Student: What is the target?

Tutor: It is a DUF2591 domain-containing protein from Pseudomonas, or possibly one domain of it. The site consists of strands and their neighbouring loops, with a helical stretch near the C-terminus at one edge.

Student: Here is the target sequence: MNLVEVKTADLVGAALDWAVAIAVGCQEISATSAGVTCIYGMPDGDTCWTNLYQPSTDWSHGGPLIEKYRVDLILERDGLVGAYLNDEEGYPQTDDSYGPTQLIAACRAIVAHKIGDTVSVPKELLS

And here is the starting design, a 65-residue minibinder: NKEEKDKLREIEKILYEERAILIYYFNFVKAEGGENAEEKLELTKEAVRKINEILEKAYDLKEKA

Predicted structure:
């Protein structure tokens, strides 16, 4: 698997979805030109294997992560959303991340917190 | 060349279809449970890993063709 280093703030699409899968500890993570496949966790504690894990665009995948990581969203204006994580006492835990949508901003915030400012992503996901 | 890329795309389509069936089976066994459920889940994971490995090789060959 050929990995390419990408800035977390620049992640979008399948590359961001891959980074989220790694960051949150999904199992059986695989990348193809069709996207990210993994076993991901659901809110009830169960797991599900999906052919297409899309937390950055699919609310059914991304919404539970917003809840789990206590993400606050800042709806600045059209095409600009801020996001940061809170601790269990409700205090901000991270700096702000940004994206054009709520899910992209939230996913970037989670990746920045769990992995950092750069992520290695499979080359297949960047074409 | 283009003919080789087209053949690889046909192979990939078959592999994606088989993977989808295996993933459905995995989720079905996980929900139903029963005897040998853990063995069935593990064997299914192995099968999907092999399909993903083949898909990765097909991608590499398409890039060279």
């Amino acid at each position: 698997m050929n990995l390419v280093e990408v800035k977390t703030a620049d992640l979008v699409g399948a590359a961001l979805d891959w980074a989220v899968a790694i960051a949150v500890g999904c199992q059986e993570i695989s990348a193809t030109s069709a996207g990210v496949t993994c076993i991901y966790g659901m809110p009830d504690g169960d797991t599900c294997w999906t052919n297409l894990y899309q937390p950055s665009t699919d609310w059914s995948h991304g919404g539970p992560l917003i809840e789990k990581y206590r993400v606050d969203l800042i709806l600045e204006r059209d095409g600009l959303v801020g996001a940061y994580l809170n601790d269990e006492e409700g205090y901000p835990q991270t700096d702000d991340s940004y994206g054009p949508t709520q899910l992209i901003a939230a996913c970037r915030a989670i990746v920045a917190h769990k992995i950092g400012d750069t992520v290695s992503v499979p080359k297949e996901l960047l074409s | 060349n283009k003919e080789e890329k087209d053949k690889l795309r046909e192979i990939e389509k078959i592999l994606y279809e088989e993977r989808a069936i295996l993933i459905y089976y995995f989720n079905f066994v996980k929900a139903e449970g029963g005897e040998n459920a853990e063995e069935k889940l593990e064997l299914t994971k192995e099968a999907v890993r092999k399909i993903n490995e083949i898909l990765e090789k097909a991608y590499d060959l398409k890039e060279k063709a």

How do they fit together?

Tutor: Two binder helices lie against the site. Helix 1 runs from the target's T32 and A34 past N51 and W49 to D46, while helix 2 meets the target's E28, S30, W49 and E124. Every structure and binding outcome here is a computed prediction, not a measurement.

Student: What does Y16F/Y59W do in the binder?

Tutor: It ranks better and becomes the working design. In helix 1, Y16 hydrogen-bonds to the target's T32 and touches A34; F16, without the hydroxyl, rests against both. In helix 2, W59 meets the target's E124 as Y59 does. A nonpolar ring may suit the methyl groups of T32 and A34, and tryptophan offers more surface, but either substitution could account for the gain.

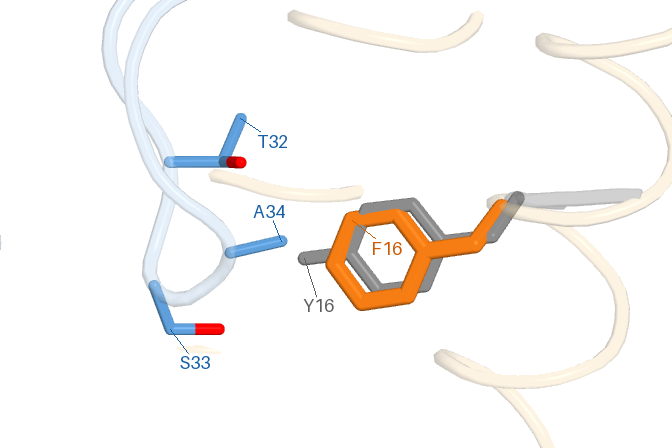
Y16F beside the target's T32, S33 and A34, with the old side chain gray, the new one orange and target residues blue. Each close-up shows one of several predicted models, with close polar atoms joined by dashes; a bond that most other predictions lack is treated as absent in the text.

Student: And E12F/K30Y, both in helix 1?

Tutor: That mutant ranks far worse, with no reliable placement on the target. In the working design, E12 only grazes the target's S33, but K30 forms a salt bridge with the target's D46 and a hydrogen bond to T47. Tyrosine cannot supply that positive charge, which is one plausible cause.

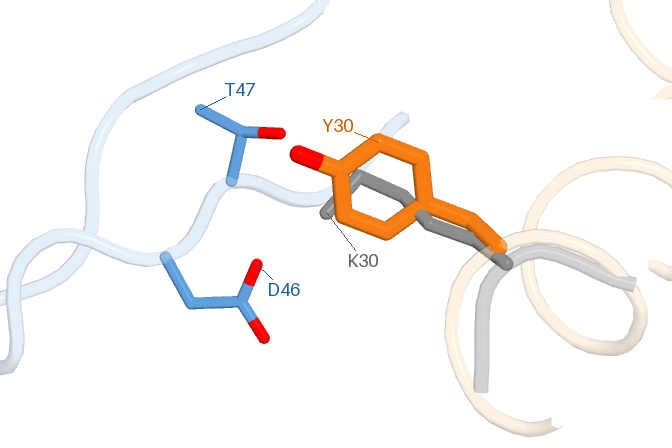
K30Y overlaid on the earlier pose, by the target's D46 and T47.

Student: How about R19Y/E56P?

Tutor: Far worse, and its binding mode is uncertain. R19 in helix 1 lightly touches the target's T32, T37 and N51, while E56 hydrogen-bonds to the backbone of the target's M1. Proline lacks the amide hydrogen a helix needs, so it may distort helix 2, though a rigid ring at 19 could also fit poorly.

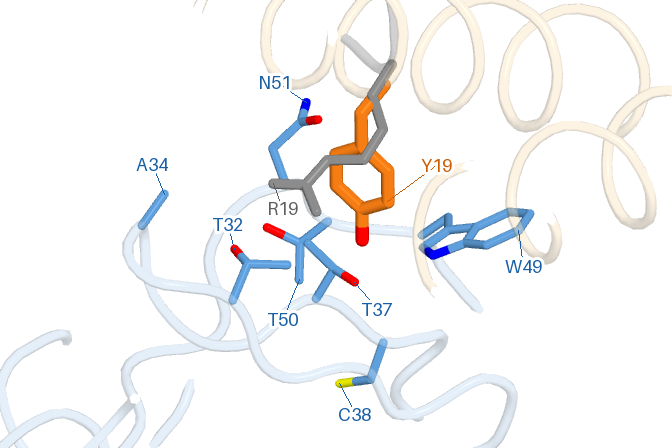
R19Y overlaid on the earlier pose, near the target's T32, T37 and N51.

Student: What happens with E12R/K30A?

Tutor: It ranks far worse, and no convincing complex emerges. Alanine cannot reach the target's D46 or T47 as lysine does. That again points toward K30, but E12 also changes again, reversing the charge beside the target's S33, so the two effects remain entangled.

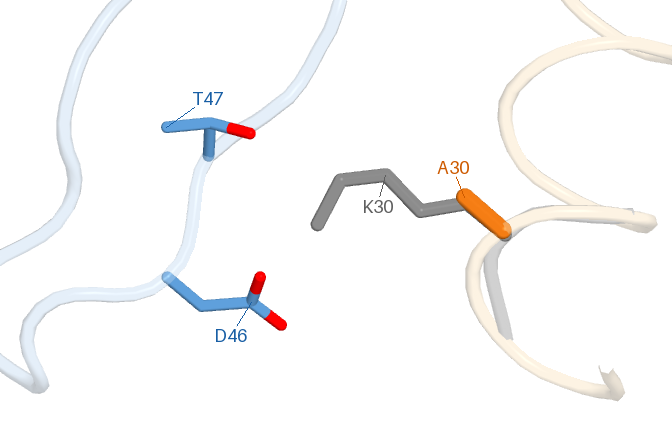
K30A overlaid on the earlier pose, by the target's D46 and T47.

Student: What about F16Y/N27E?

Tutor: This ranks far worse, without a dependable pose. Position 16, by the target's T32 and A34, merely regains its starting tyrosine, so suspicion falls on N27E. N27 in helix 1 hydrogen-bonds to the backbone of the target's W49. Glutamate is longer, charged and unable to donate a hydrogen bond, so it may not reproduce that contact.

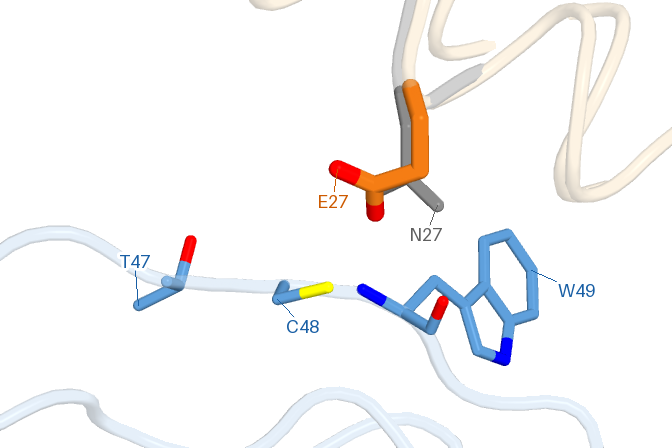
N27E overlaid on the earlier pose, by the target's T47, C48 and W49.

Student: How does F26N/K30R fare?

Tutor: Far worse; the model cannot place it with confidence. F26 in helix 1 lies against the target's I39 and W49, a hydrophobic patch that small, polar asparagine would cover poorly. Arginine keeps the charge facing the target's D46, so I suspect the lost ring, although arginine's different shape may matter too.

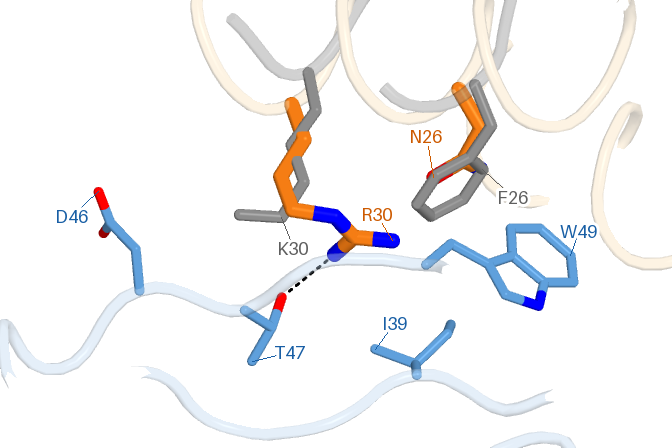
F26N and K30R with the target's I39, D46, T47 and W49.

Student: And R19L/K45W?

Tutor: The mutant ranks far worse and has no trustworthy pose. K45 in helix 2 lays its flexible chain along the target's E28 and W49, where tryptophan may be too bulky. Leucine at 19 also removes the polar group near the target's T32, T37 and N51.

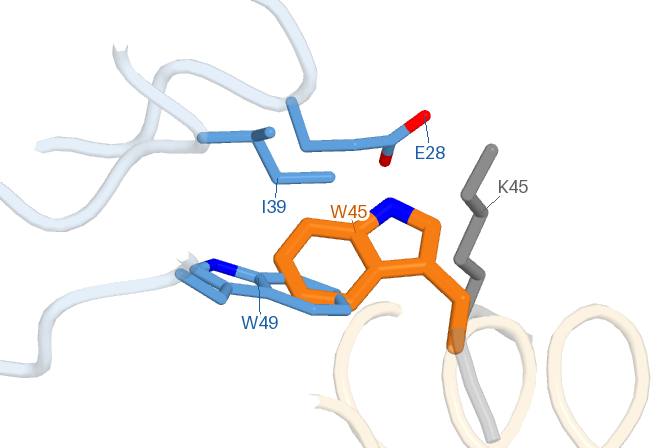
K45W overlaid on the earlier pose, by the target's E28, I39 and W49.

Student: What comes of F26Y/E46K?

Tutor: It ranks better, and both substitutions join the working design. Y26 keeps the aromatic contact with the target's I39 and W49. Binder position 46, in helix 2, makes no lasting contact as either residue, though lysine could complement this acidic target at a distance. Elsewhere, R19 gains a hydrogen bond to the target's N51, while the binder's D60 comes near the like-charged E124 of the target. These contacts don't reveal which substitution helps.

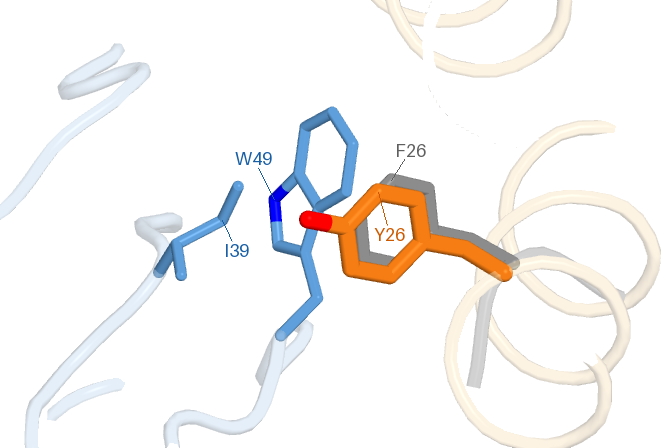
F26Y against the target's I39 and W49.

Student: What does R19P/N27K do?

Tutor: It ranks far worse, leaving the binder's position unresolved. R19 now touches the target's T37 and hydrogen-bonds to N51; proline cannot offer that bond and may kink helix 1. Lysine at 27 is probably too long to mimic asparagine's bond to the backbone of the target's W49.

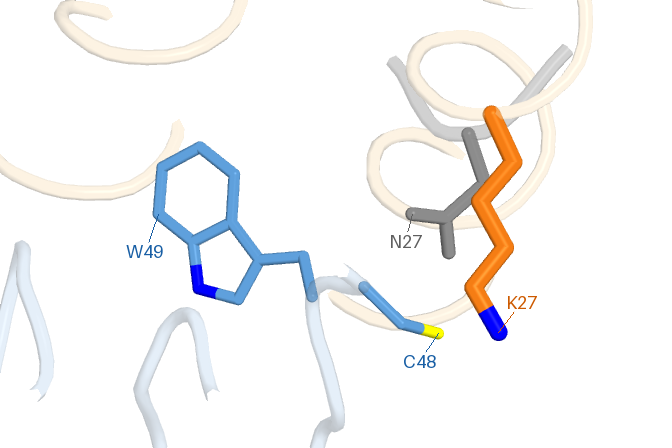
N27K overlaid on the earlier pose, by the target's C48 and W49.

Student: And R19Q/W59S?

Tutor: Far worse, with no credible docked arrangement. In the working design, W59 spreads across the target's A31, T32, S33, E124 and L125, far more surface than serine could cover. Glutamine at 19 stays polar, but is shorter than arginine and may fall short of the target's N51.

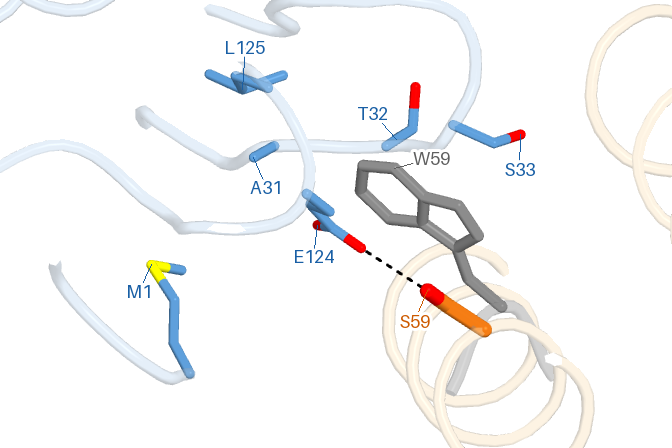
W59S among the target's A31, T32, S33, E124 and L125.

Student: How about R49K/L55T, both in helix 2?

Tutor: This mutant ranks far worse. R49 forms a salt bridge with the target's E28, which K49 scarcely reaches despite having the same charge. L55 rests on the target's T32, whereas the shorter T55 loses touch. The binder's F16 also leaves T32 for the target's N51. Lost reach at either substituted position could explain the drop.

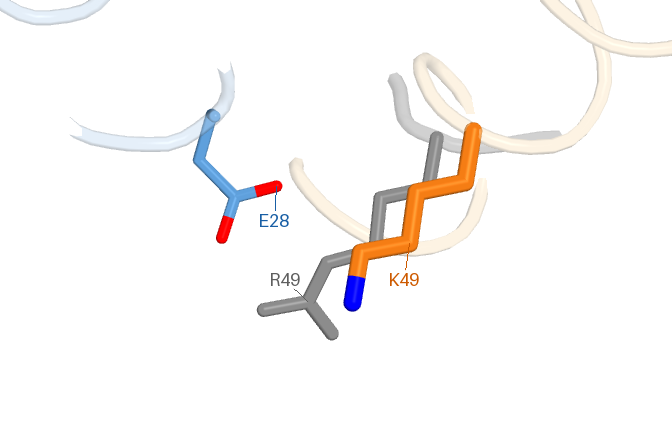
R49K beside the target's E28.

Student: What happens with E12W/Y26K?

Tutor: It ranks far worse, and the predicted complex is unreliable. E12 now hydrogen-bonds to the target's S33, a bond a bulky tryptophan may not preserve. Lysine at 26 replaces a flat ring with a flexible, charged chain, probably a poorer cover for the target's I39 and W49.

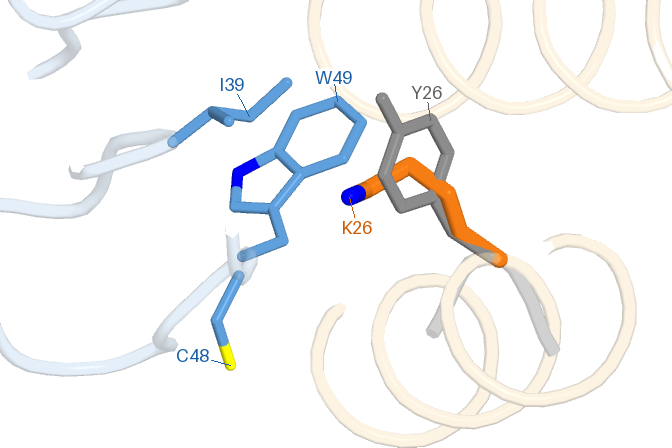
Y26K overlaid on the earlier pose, by the target's I39, C48 and W49.

Student: And Y26V/E56R?

Tutor: Far worse, with no well-defined pose. Valine is hydrophobic, but probably too short to span the target's I39 and W49, and it is less favorable in a helix. E56R also reverses the charge of a residue touching the target's M1, so the ring's loss is not tested alone.

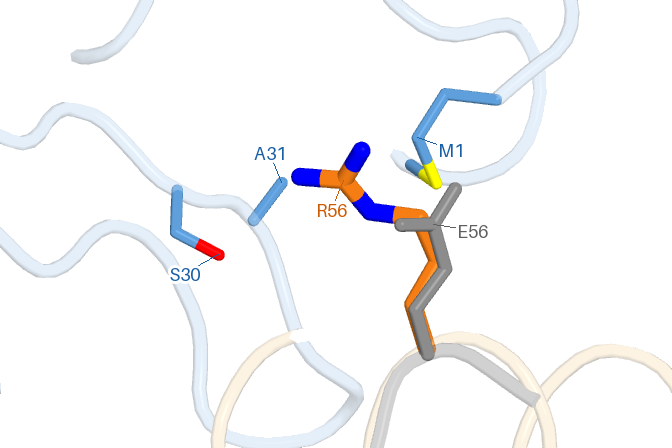
E56R overlaid on the earlier pose, by the target's M1, S30 and A31.

Student: How does F16H/K45Y do?

Tutor: The ranking is far worse and the placement doubtful. Histidine offers a smaller, more polar ring to the target's T32 and A34. Tyrosine at 45, like tryptophan earlier, puts a rigid ring where lysine lies along the target's E28 and W49, and may crowd them.

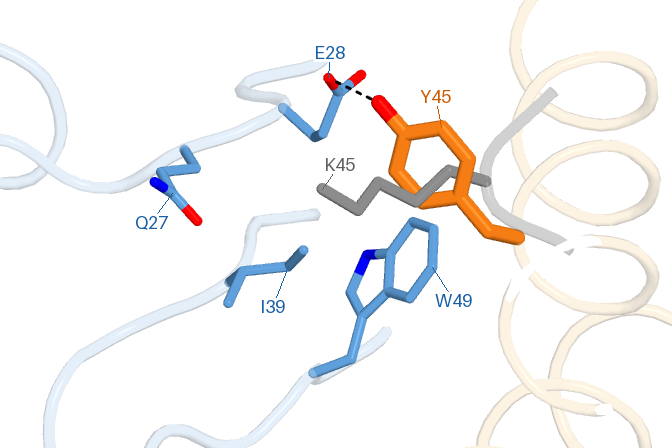
K45Y near the target's Q27, E28, I39 and W49.

Student: What about A20N/V48F?

Tutor: It ranks worse. In helix 1, N20 hydrogen-bonds to the target's N51, which alanine only brushes. In helix 2, F48 touches the target's W49 as valine does. Hydrogen bonds also appear from R19, Y26 and K45 to the target's S30, T47 and Q27, respectively. Yet E12 loses the target's S33, F16 loses A34, and R19 loses T37. The larger side chains may disturb the overall fit more than the added bonds repay.

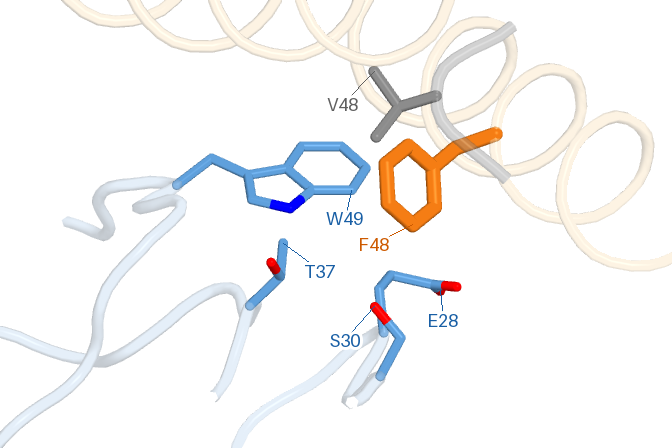
V48F among the target's E28, S30, T37 and W49.

Student: And R49H/L55S?

Tutor: That ranks far worse. H49 hydrogen-bonds to the target's E28 in place of arginine's salt bridge, and S55 falls away from the target's T32. The binder's F16 also loses T32, and its N52 loses the target's S30. As with R49K/L55T, both side chains shorten, so their length probably matters at one position or both.

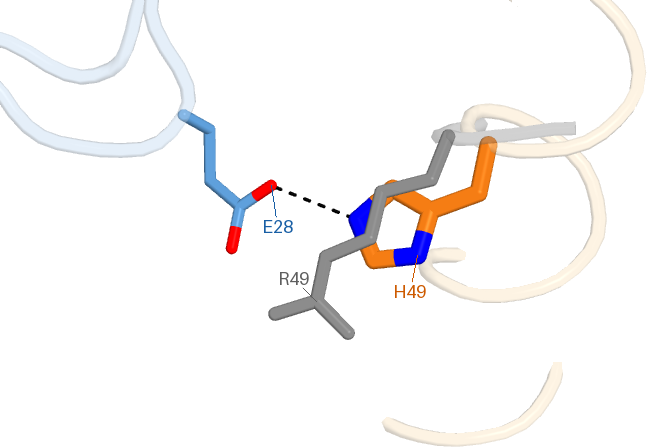
R49H beside the target's E28.

Student: What does A20G/N52L give?

Tutor: A mutant that ranks better and is carried forward as the working design. G20 just grazes the target's N51, as alanine does, and the binder's L52 in helix 2 keeps asparagine's contact with the target's S30. Around them, F16 trades the target's T32 for N51, adding a backbone hydrogen bond; R19 now hydrogen-bonds to the target's T37; and Y26 loses the target's I39. Glycine may leave room for N51, and leucine may be easier to bury than an amide. Neither is isolated, and F16's move cannot be the whole explanation, since it also occurs in mutants that rank far worse.

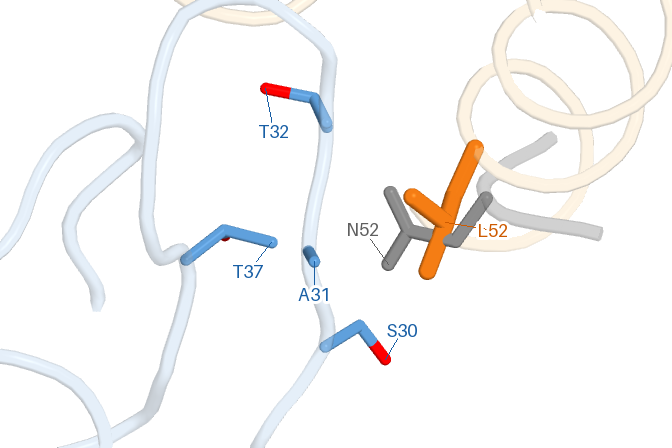
N52L by the target's S30, A31, T32 and T37.

Student: How about F16L/K62L?

Tutor: It ranks far worse, and the binder shifts. L16 touches the target's T32 instead of A34 and N51, losing the backbone hydrogen bond. L62 gives up lysine's faint contact with the target's S33. Y26 regains the target's I39, but E12 and R19 lose their bonds to the target's S33 and N51. The ring at 16 may help seat helix 1, though K62L could contribute.

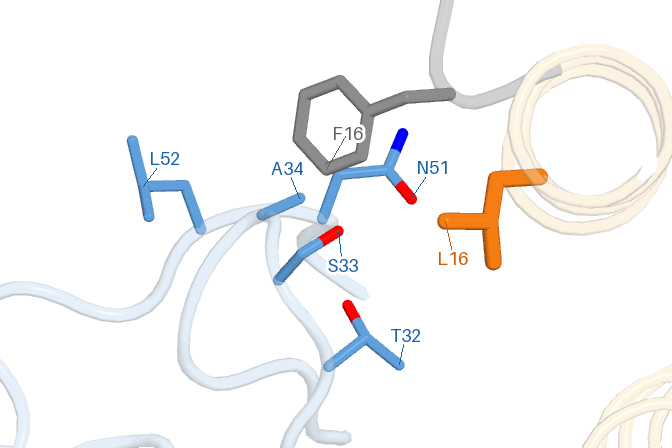
F16L near the target's T32, S33, A34 and N51.

Student: And L52M/E56N?

Tutor: Far worse, also with a shifted pose. M52 hardly meets the target's S30, and N56 loses glutamate's light contact with the target's S30 and A31. The effect reaches helix 1, where F16 leaves the target's A34 for T32 and E12 loses the target's S33. Branched leucine may hold the arrangement better than flexible methionine, but E56N clouds that inference.

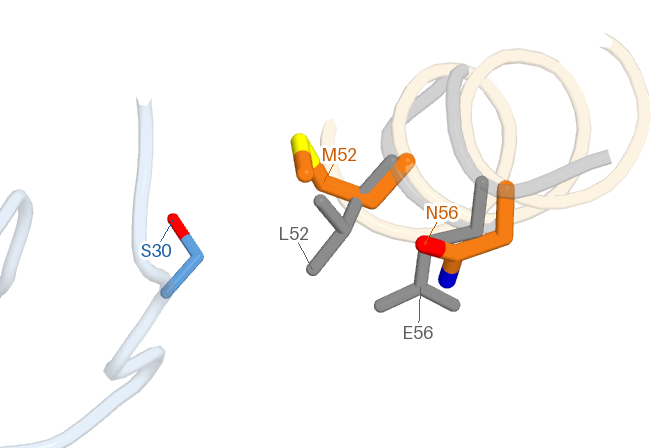
L52M and E56N by the target's S30, with the old binder overlaid on the new pose.

Student: Which design comes out on top?

Tutor: The one carrying Y16F/A20G/F26Y/E46K/N52L/Y59W. It ranks far better than the start, with a confidently predicted interface, though whether it really binds is unknown.

Its sequence is: NKEEKDKLREIEKILFEERGILIYYYNFVKAEGGENAEEKLELTKKAVRKILEILEKAWDLKEKA

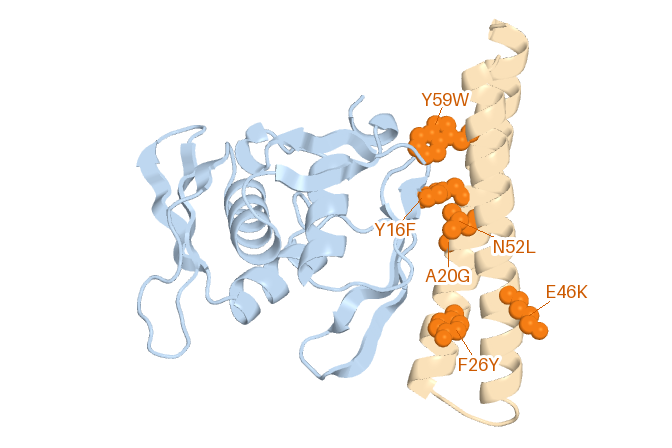
The final complex, with the target pale blue, the binder pale orange and side chains that differ from the start as orange spheres.

Student: So what does this target want from a binder?

Tutor: The predictions favor surrounding the target's W49 with an aromatic ring at binder position 26, alongside I23, V48 and the flexible chain of K45, while N27 hydrogen-bonds to its backbone. They also favor phenylalanine at 16 against the target's A34 and N51, leucine at 52 on the target's S30, and tryptophan at 59 across the target's A31 to S33 and E124.

The favored polar contacts pair the binder's K30 with the target's D46, R49 with the target's E28, R19 with the target's T37 and N51, and E12 with the target's S33.

Because substitutions come in pairs, single-position preferences remain inferences. Still, the predictions argue against prolines within the helices, losing the ring at 26, charge at 27, rings at 45, enlarging 20 and 48 together, and shortening 49 and 55 together. They favor side chains with the right reach and shape, as keeping a charge or adding hydrogen bonds does not ensure a better rank.